# Designing a nanobody against small archaeal modifier protein 2

The target is small archaeal modifier protein 2, a ubiquitin-like protein from an unclassified Methanothrix.

Target sequence: MAVVEATLVKGKEETRKSVCLPDGATYYDLLDALQVNSETVMVLRDGQPVPEDDRIGPGSIRILQVVSSG

Starting nanobody: QVQLQESGGGLVQAGSSLRLACAATGSLSSFYRVGWYRQAPGKQRGMVAIIDKGGSTVYADSVKGRFTISRDNAKNTVYLQMNSLKPEDTATYYCHATRSKYIILDDPGPDYWGQGTQVTVSS

A model of the two together, with the target as the first chain:
Amino acid sequence: MAVVEATLVKGKEETRKSVCLPDGATYYDLLDALQVNSETVMVLRDGQPVPEDDRIGPGSIRILQVVSSG
Amino acid sequence: QVQLQESGGGLVQAGSSLRLACAATGSLSSFYRVGWYRQAPGKQRGMVAIIDKGGSTVYADSVKGRFTISRDNAKNTVYLQMNSLKPEDTATYYCHATRSKYIILDDPGPDYWGQGTQVTVSS
Repeated sequence: MAVVEATLVKGKEETRKSVCLPDGATYYDLLDALQVNSETVMVLRDGQPVPEDDRIGPGSIRILQVVSSG
Repeated sequence: QVQLQESGGGLVQAGSSLRLACAATGSLSSFYRVGWYRQAPGKQRGMVAIIDKGGSTVYADSVKGRFTISRDNAKNTVYLQMNSLKPEDTATYYCHATRSKYIILDDPGPDYWGQGTQVTVSS
């Protein structure tokens, strides 16, 4: 069990969230916990896009709102 | 249908120890996470310690090395052993239990909270 901190970025607004997740959690699991639609965001680790099915690694996590419609 | 009741709070001097207990109606072993949160007057509720179903634990940095969370499934109880208490530990301490594998620490959700027990640490 680990605590993961992520920053939700929506335009100029940034919101920090700390989420307790099971060991081996993926970025999909993080998005699910935050109730974020994975199709509307890009996940960055230290500024670089990561596949959402990767296990969460070290580094700062930013979740950018990139799509407002489907 | 699940009720949580905290006990073990009180007024103590700095450096003292206290043990909080959280007793549940119903089985605590059915919850994925059980934990302790605290809230001082004028502050937001913050996580103190969480224990999961497998016995893995997480602590707030401010309490690491001083506080220990444990669970006794036979007694249906979760404990918080608080050593080397400081005035900064003064707060109402709440027990929280959830069946969710995920928990957002500043918004852990409505299910299930105890009523709280006061811990006051004087210098």

The site comprises target strand residues A2, V3 and K17 through L21, loop residues M1 and P22, and helix residues A33 and L34. All structures and binding effects here are computed, and none has been tested experimentally.

Numbering is sequential, not by an antibody scheme. Each variant is made from, and compared with, the best design so far, called the template. Substitutions are always in the binder.

## 1. K101P

Would the K101P variant be preferred over the template? No, predicted binding is about equal. In CDR3, lysine only grazes target C20, L21 and P22, while proline rests against P22. Binder S56 meanwhile trades its hydrogen bond to target M1 for packing. The starting design stays.

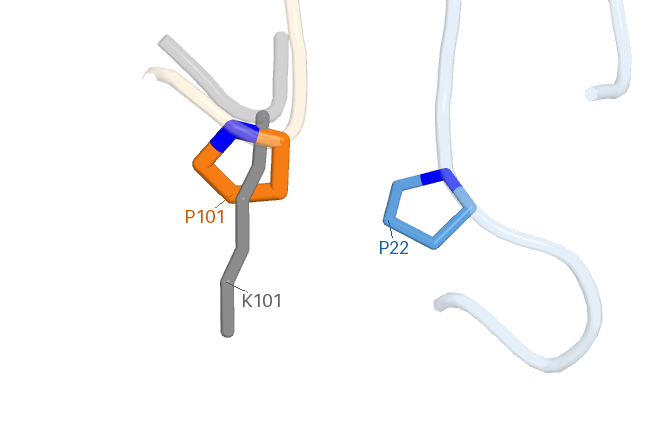
K101P beside target P22, with the old side chain gray, the new one orange and target residues blue. Here and below, any dashes link polar atoms that lie close in one sampled model; the text follows the consensus of the predictions, so the two can differ.

## 2. D52S+K101R+D106T

In the model, does D52S+K101R+D106T tighten or loosen the complex? It loosens it, leaving no reliable pose. In the template, D52 of CDR2 lies against target M1, K101 makes only glancing contact, and D106 brushes target R16. Both aspartates lose their charge, but no single substitution can be blamed.

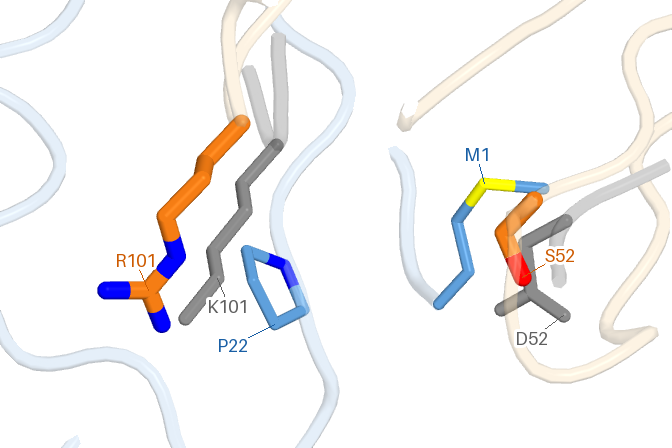
K101R and D52S with target M1 and P22.

## 3. I104T

How does predicted binding shift, if at all, with I104T? It shifts downward, and the pose becomes uncertain. This CDR3 isoleucine sits loosely between the target's K17–V19 strand and helix residues A33 and L34. Threonine's hydroxyl may be unwelcome in this largely nonpolar spot.

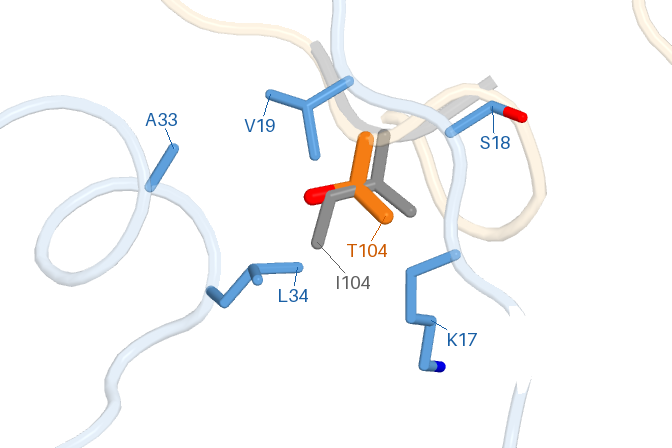
I104T with target K17, S18, V19, A33 and L34.

## 4. I103K

How does I103K stack up against the template on predicted binding? Behind it, with no dependable pose. I103 in CDR3 forms a backbone hydrogen bond with target C20. Lysine could form it too, but lacks the β-branching that favors an extended strand, which may matter here.

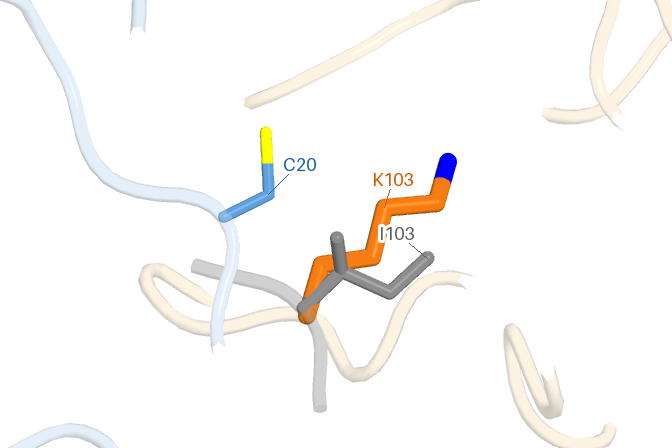
I103K beside target C20.

## 5. I103T

Briefly: I103T and predicted binding? Little effect, so the template stays. Threonine, β-branched like isoleucine, preserves the backbone bond to target C20.

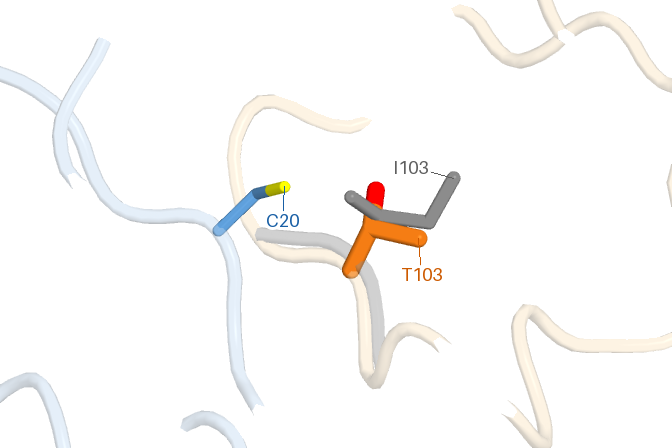
I103T beside target C20.

## 6. R33T

Is the binder predicted to bind better with R33T? Yes, far better, and this variant becomes the template. The CDR1 arginine lies against target M1 and C20, whereas threonine makes no lasting contact. Binder K101 now settles against target P22. A plausible inference is that the long, charged arginine crowded the interface.

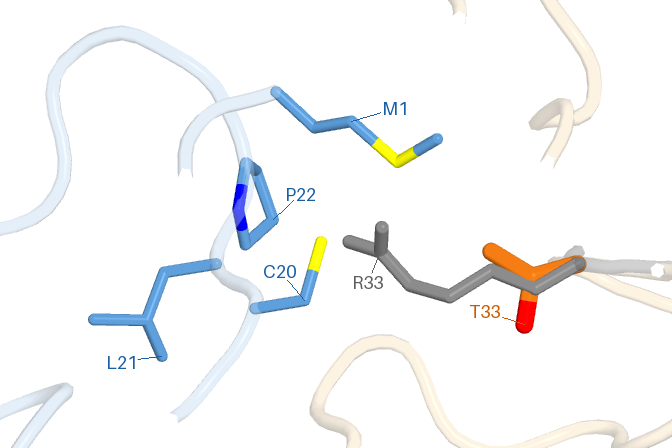
R33T with target M1, C20, L21 and P22.

## 7. I104V

Would I104V be preferred over the new template? Yes, it is predicted to bind better and is carried forward. Both residues pack against target L34, and with valine, binder D106 gains a salt bridge to target K17. Trimming one carbon while staying nonpolar may let the loop sit closer.

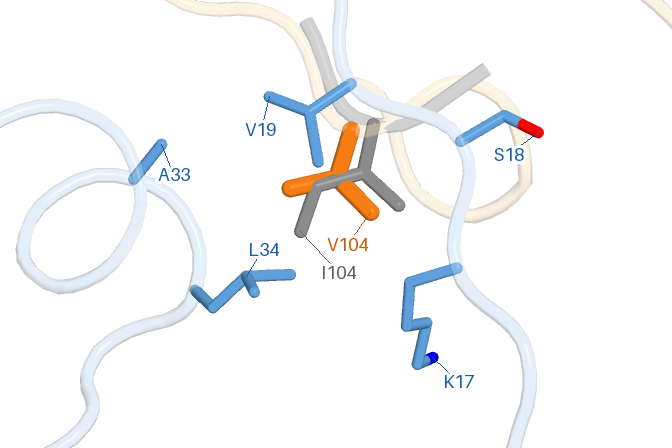
I104V with target K17, S18, V19, A33 and L34.

## 8. R99D

Does R99D tighten or loosen the modelled complex? Neither, to any clear degree, and it is not kept. Neither residue at this CDR3 position holds a contact with the target, which probably explains why reversing the charge matters so little.

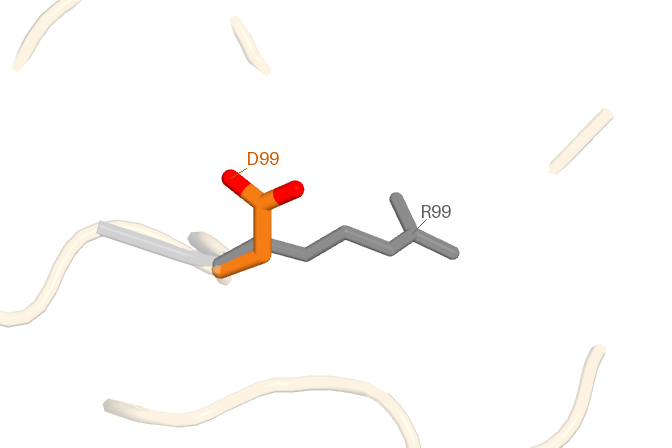
R99D, with no target residue near enough to draw.

## 9. I51V+Y102R+L105N

Which way does predicted binding shift with I51V+Y102R+L105N? Sharply downward, with no credible pose. I51 in CDR2 hardly reaches target M1, but the CDR3 residues are well engaged. Y102 covers target L21, P22, D29, D32 and A33 and hydrogen-bonds to D29. L105 lies against target V3 and S18 and pairs with the S18 backbone. Losing nonpolar packing may be costly, though the effects cannot be separated.

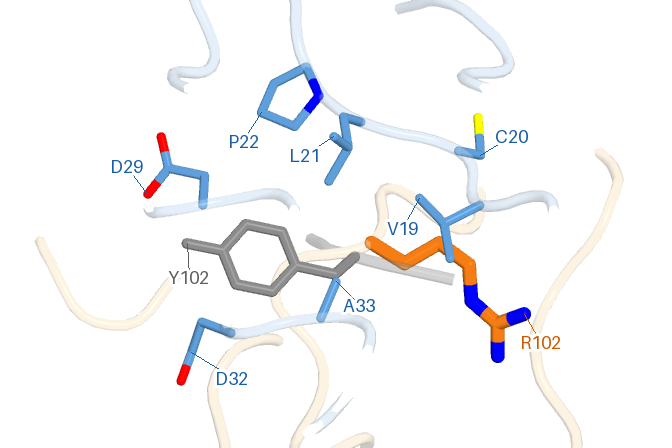
Y102R with target V19 through P22, D29, D32 and A33.

## 10. I103T

How does I103T stack up now that the template carries R33T+I104V? Behind it, in the prediction. The backbone bond to target C20 survives, so the contacts do not explain the drop. A substitution that is neutral in one background can carry a cost in another.

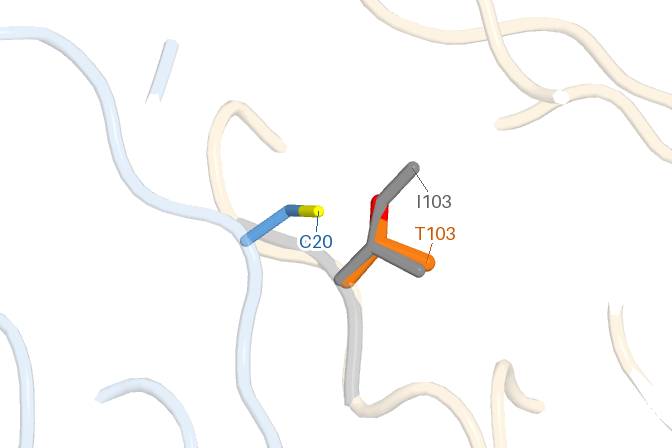
I103T on the updated template, beside target C20.

## 11. L105R

Briefly: L105R and predicted binding? It is greatly impaired. Arginine keeps the backbone bond and packing with target S18, but exchanges V3 for C20. Binder Y102 and V104 lose contact with target D32 and L34, respectively, and the D106 salt bridge disappears. A long, charged side chain seems to unsettle the loop.

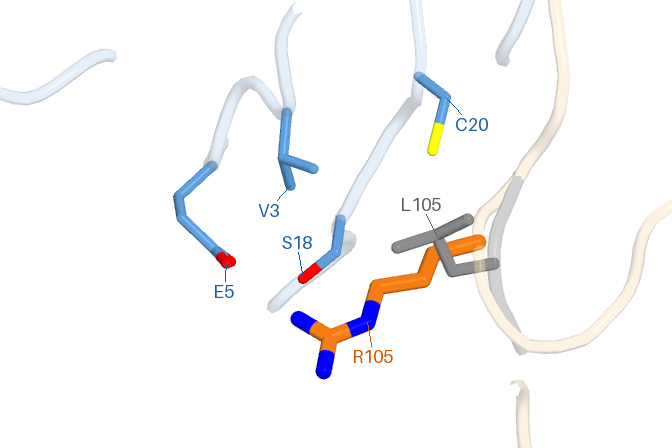
L105R with target V3, E5, S18 and C20.

## 12. S56L+Y102W+D106E

Does the model show better binding with S56L+Y102W+D106E? No, far worse. In CDR2, leucine gives up serine's hydrogen bond to the target M1 backbone. Tryptophan retains most of tyrosine's packing but loses target D32 and the hydrogen bond to D29. Glutamate touches target K17 and hydrogen-bonds to S18, but forms no salt bridge. Any of these changes could contribute.

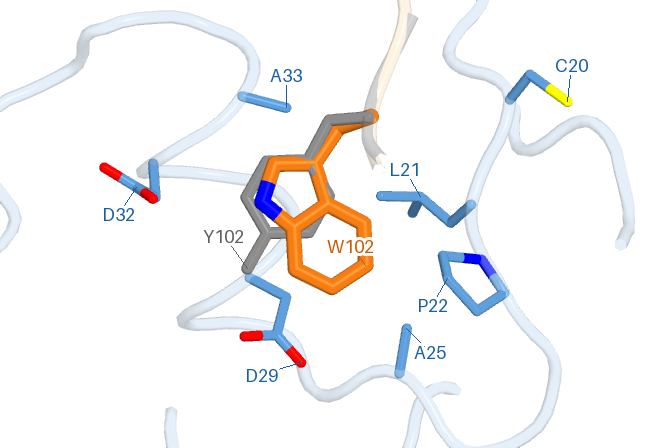
Y102W with target C20, L21, P22, A25, D29, D32 and A33.

## 13. L105H

Would L105H be preferred over the template? No, the template is predicted to bind far better. Histidine keeps leucine's contacts and adds target V19 and C20, while binder V58 reaches C20 and V104 reaches V19. The extra contacts do not account for the decline; perhaps a polar ring suits the surface near target V3 poorly.

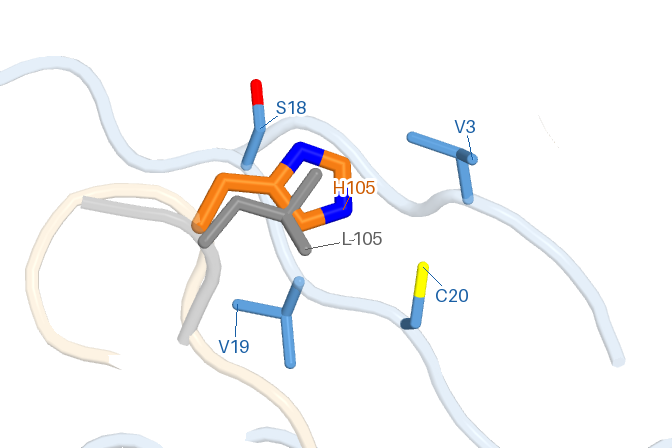
L105H with target V3, S18, V19 and C20.

## 14. V104N

In the model, does V104N tighten or loosen the complex? It loosens it. Asparagine only skims target L34, where valine packs. Binder L105 and D106 find new contacts along the target strand, but the K17 salt bridge goes, as does Y102's contact with target D32. As with threonine, polarity appears to be the problem.

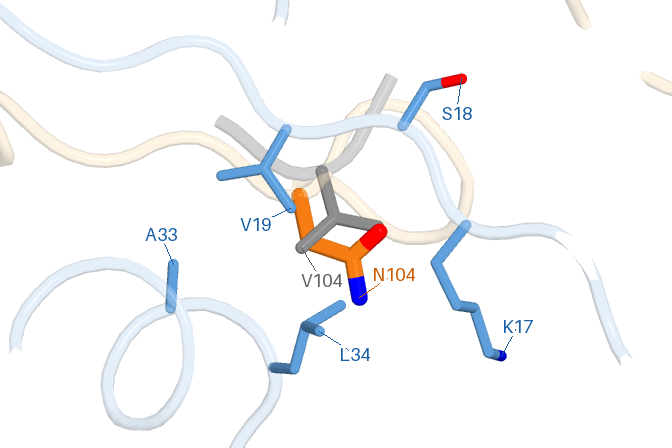
V104N with target K17, S18, V19, A33 and L34.

## 15. L105F

What shift in binding is expected with L105F? A downward one. Phenylalanine keeps leucine's contacts and adds target C20, and binder V104 gains target V19. The penalty is smaller than for histidine or arginine, suggesting that nonpolar character helps but leucine's shape fits better.

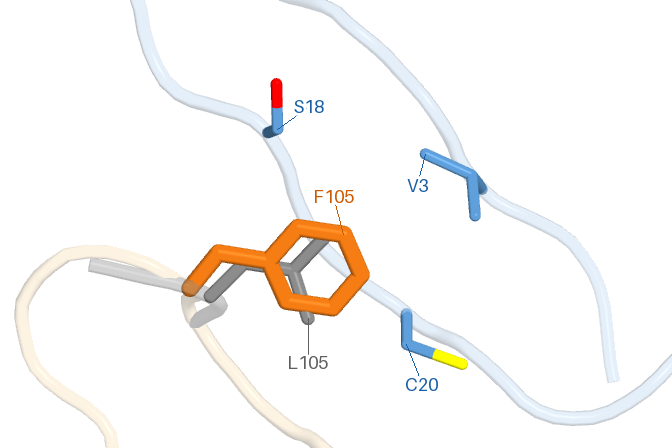
L105F with target V3, S18 and C20.

## 16. I103P

How does I103P compare with the template on predicted binding? Far behind it, with no trustworthy pose. Proline lacks a backbone NH and constrains the chain, so it probably disrupts the pairing that isoleucine makes with target C20.

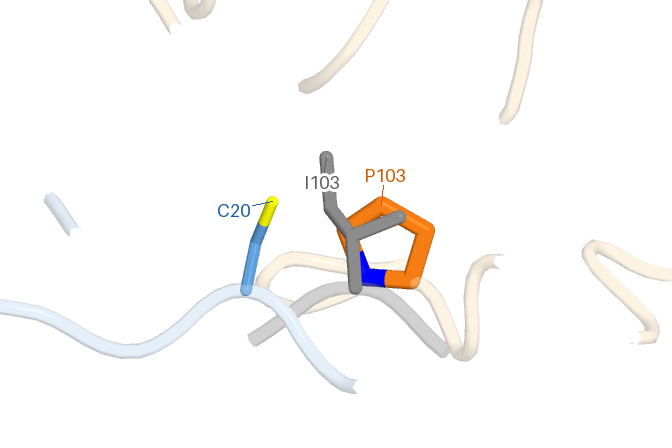
I103P beside target C20.

## 17. K101P+V104L+P110L

Briefly: K101P+V104L+P110L and predicted binding? It is severely impaired. Position 101 still meets target P22, position 104 still meets target L34, and position 110 in CDR3 stays off the interface, so the contacts offer no explanation. Leucine's bulk or altered loop geometry could be responsible.

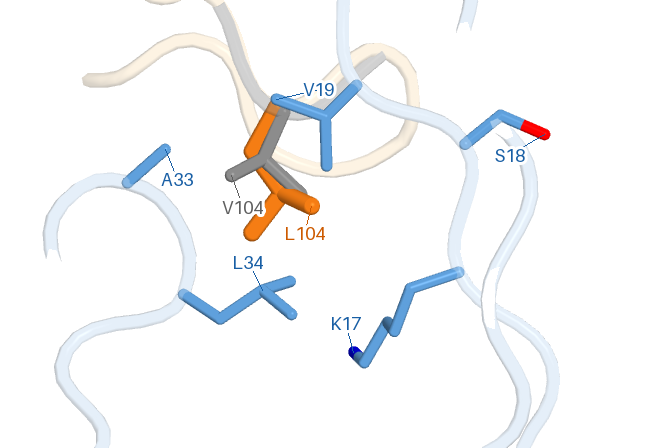
V104L with target K17, S18, V19, A33 and L34.

## 18. R99D+S100N+Y102G

Is binding predicted to be better with R99D+S100N+Y102G? Yes, better, and all three are kept. Positions 99 and 100 have no stable target contact before or after. Glycine surrenders tyrosine's broad packing and its hydrogen bond to target D29, only grazing C20, L21 and A33. Its flexibility might help CDR3 settle, but although R99D alone changes little, no variant isolates S100N or Y102G.

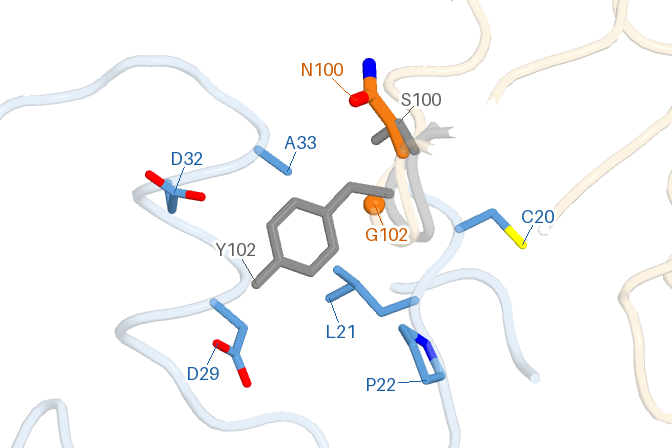
Y102G and S100N with target C20, L21, P22, D29, D32 and A33.

## What this target wants

The best design carries R33T+R99D+S100N+Y102G+I104V. It has a confidently modelled interface and is predicted to bind far better than the starting nanobody.

Final sequence: QVQLQESGGGLVQAGSSLRLACAATGSLSSFYTVGWYRQAPGKQRGMVAIIDKGGSTVYADSVKGRFTISRDNAKNTVYLQMNSLKPEDTATYYCHATDNKGIVLDDPGPDYWGQGTQVTVSS

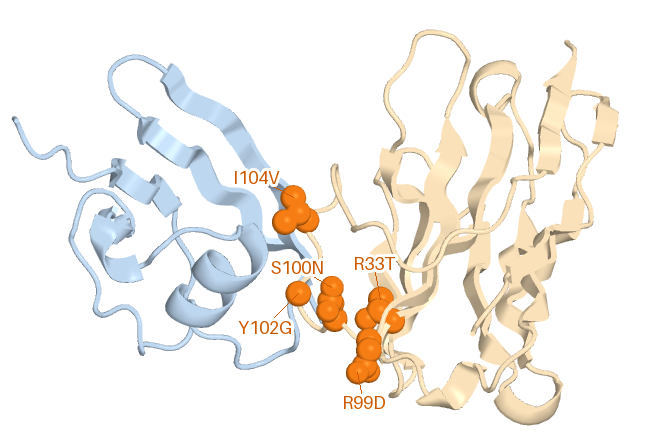
The whole final complex, with the target pale blue, the binder pale orange and side chains that differ from the start as orange spheres.

The predictions favor a CDR3 that pairs with the target's strand, with binder I103 and L105 bonded to the backbones of target C20 and S18. Position 103 does best with β-branched isoleucine, 104 with small, nonpolar valine against target L34, and 105 with leucine against target V3. Binder D106 adds a salt bridge to target K17, and K101 rests on target P22. Binder I50, D52, S56 and V58 surround target M1, though none is tested alone.

Threonine is strongly favored over arginine at binder position 33, and 102 can do without an aromatic ring, at least alongside D99 and N100. The models argue against proline or lysine at 103, polar residues at 104, and rings or arginine at 105. On this surface, they appear to reward a well-fitting loop more than added contacts.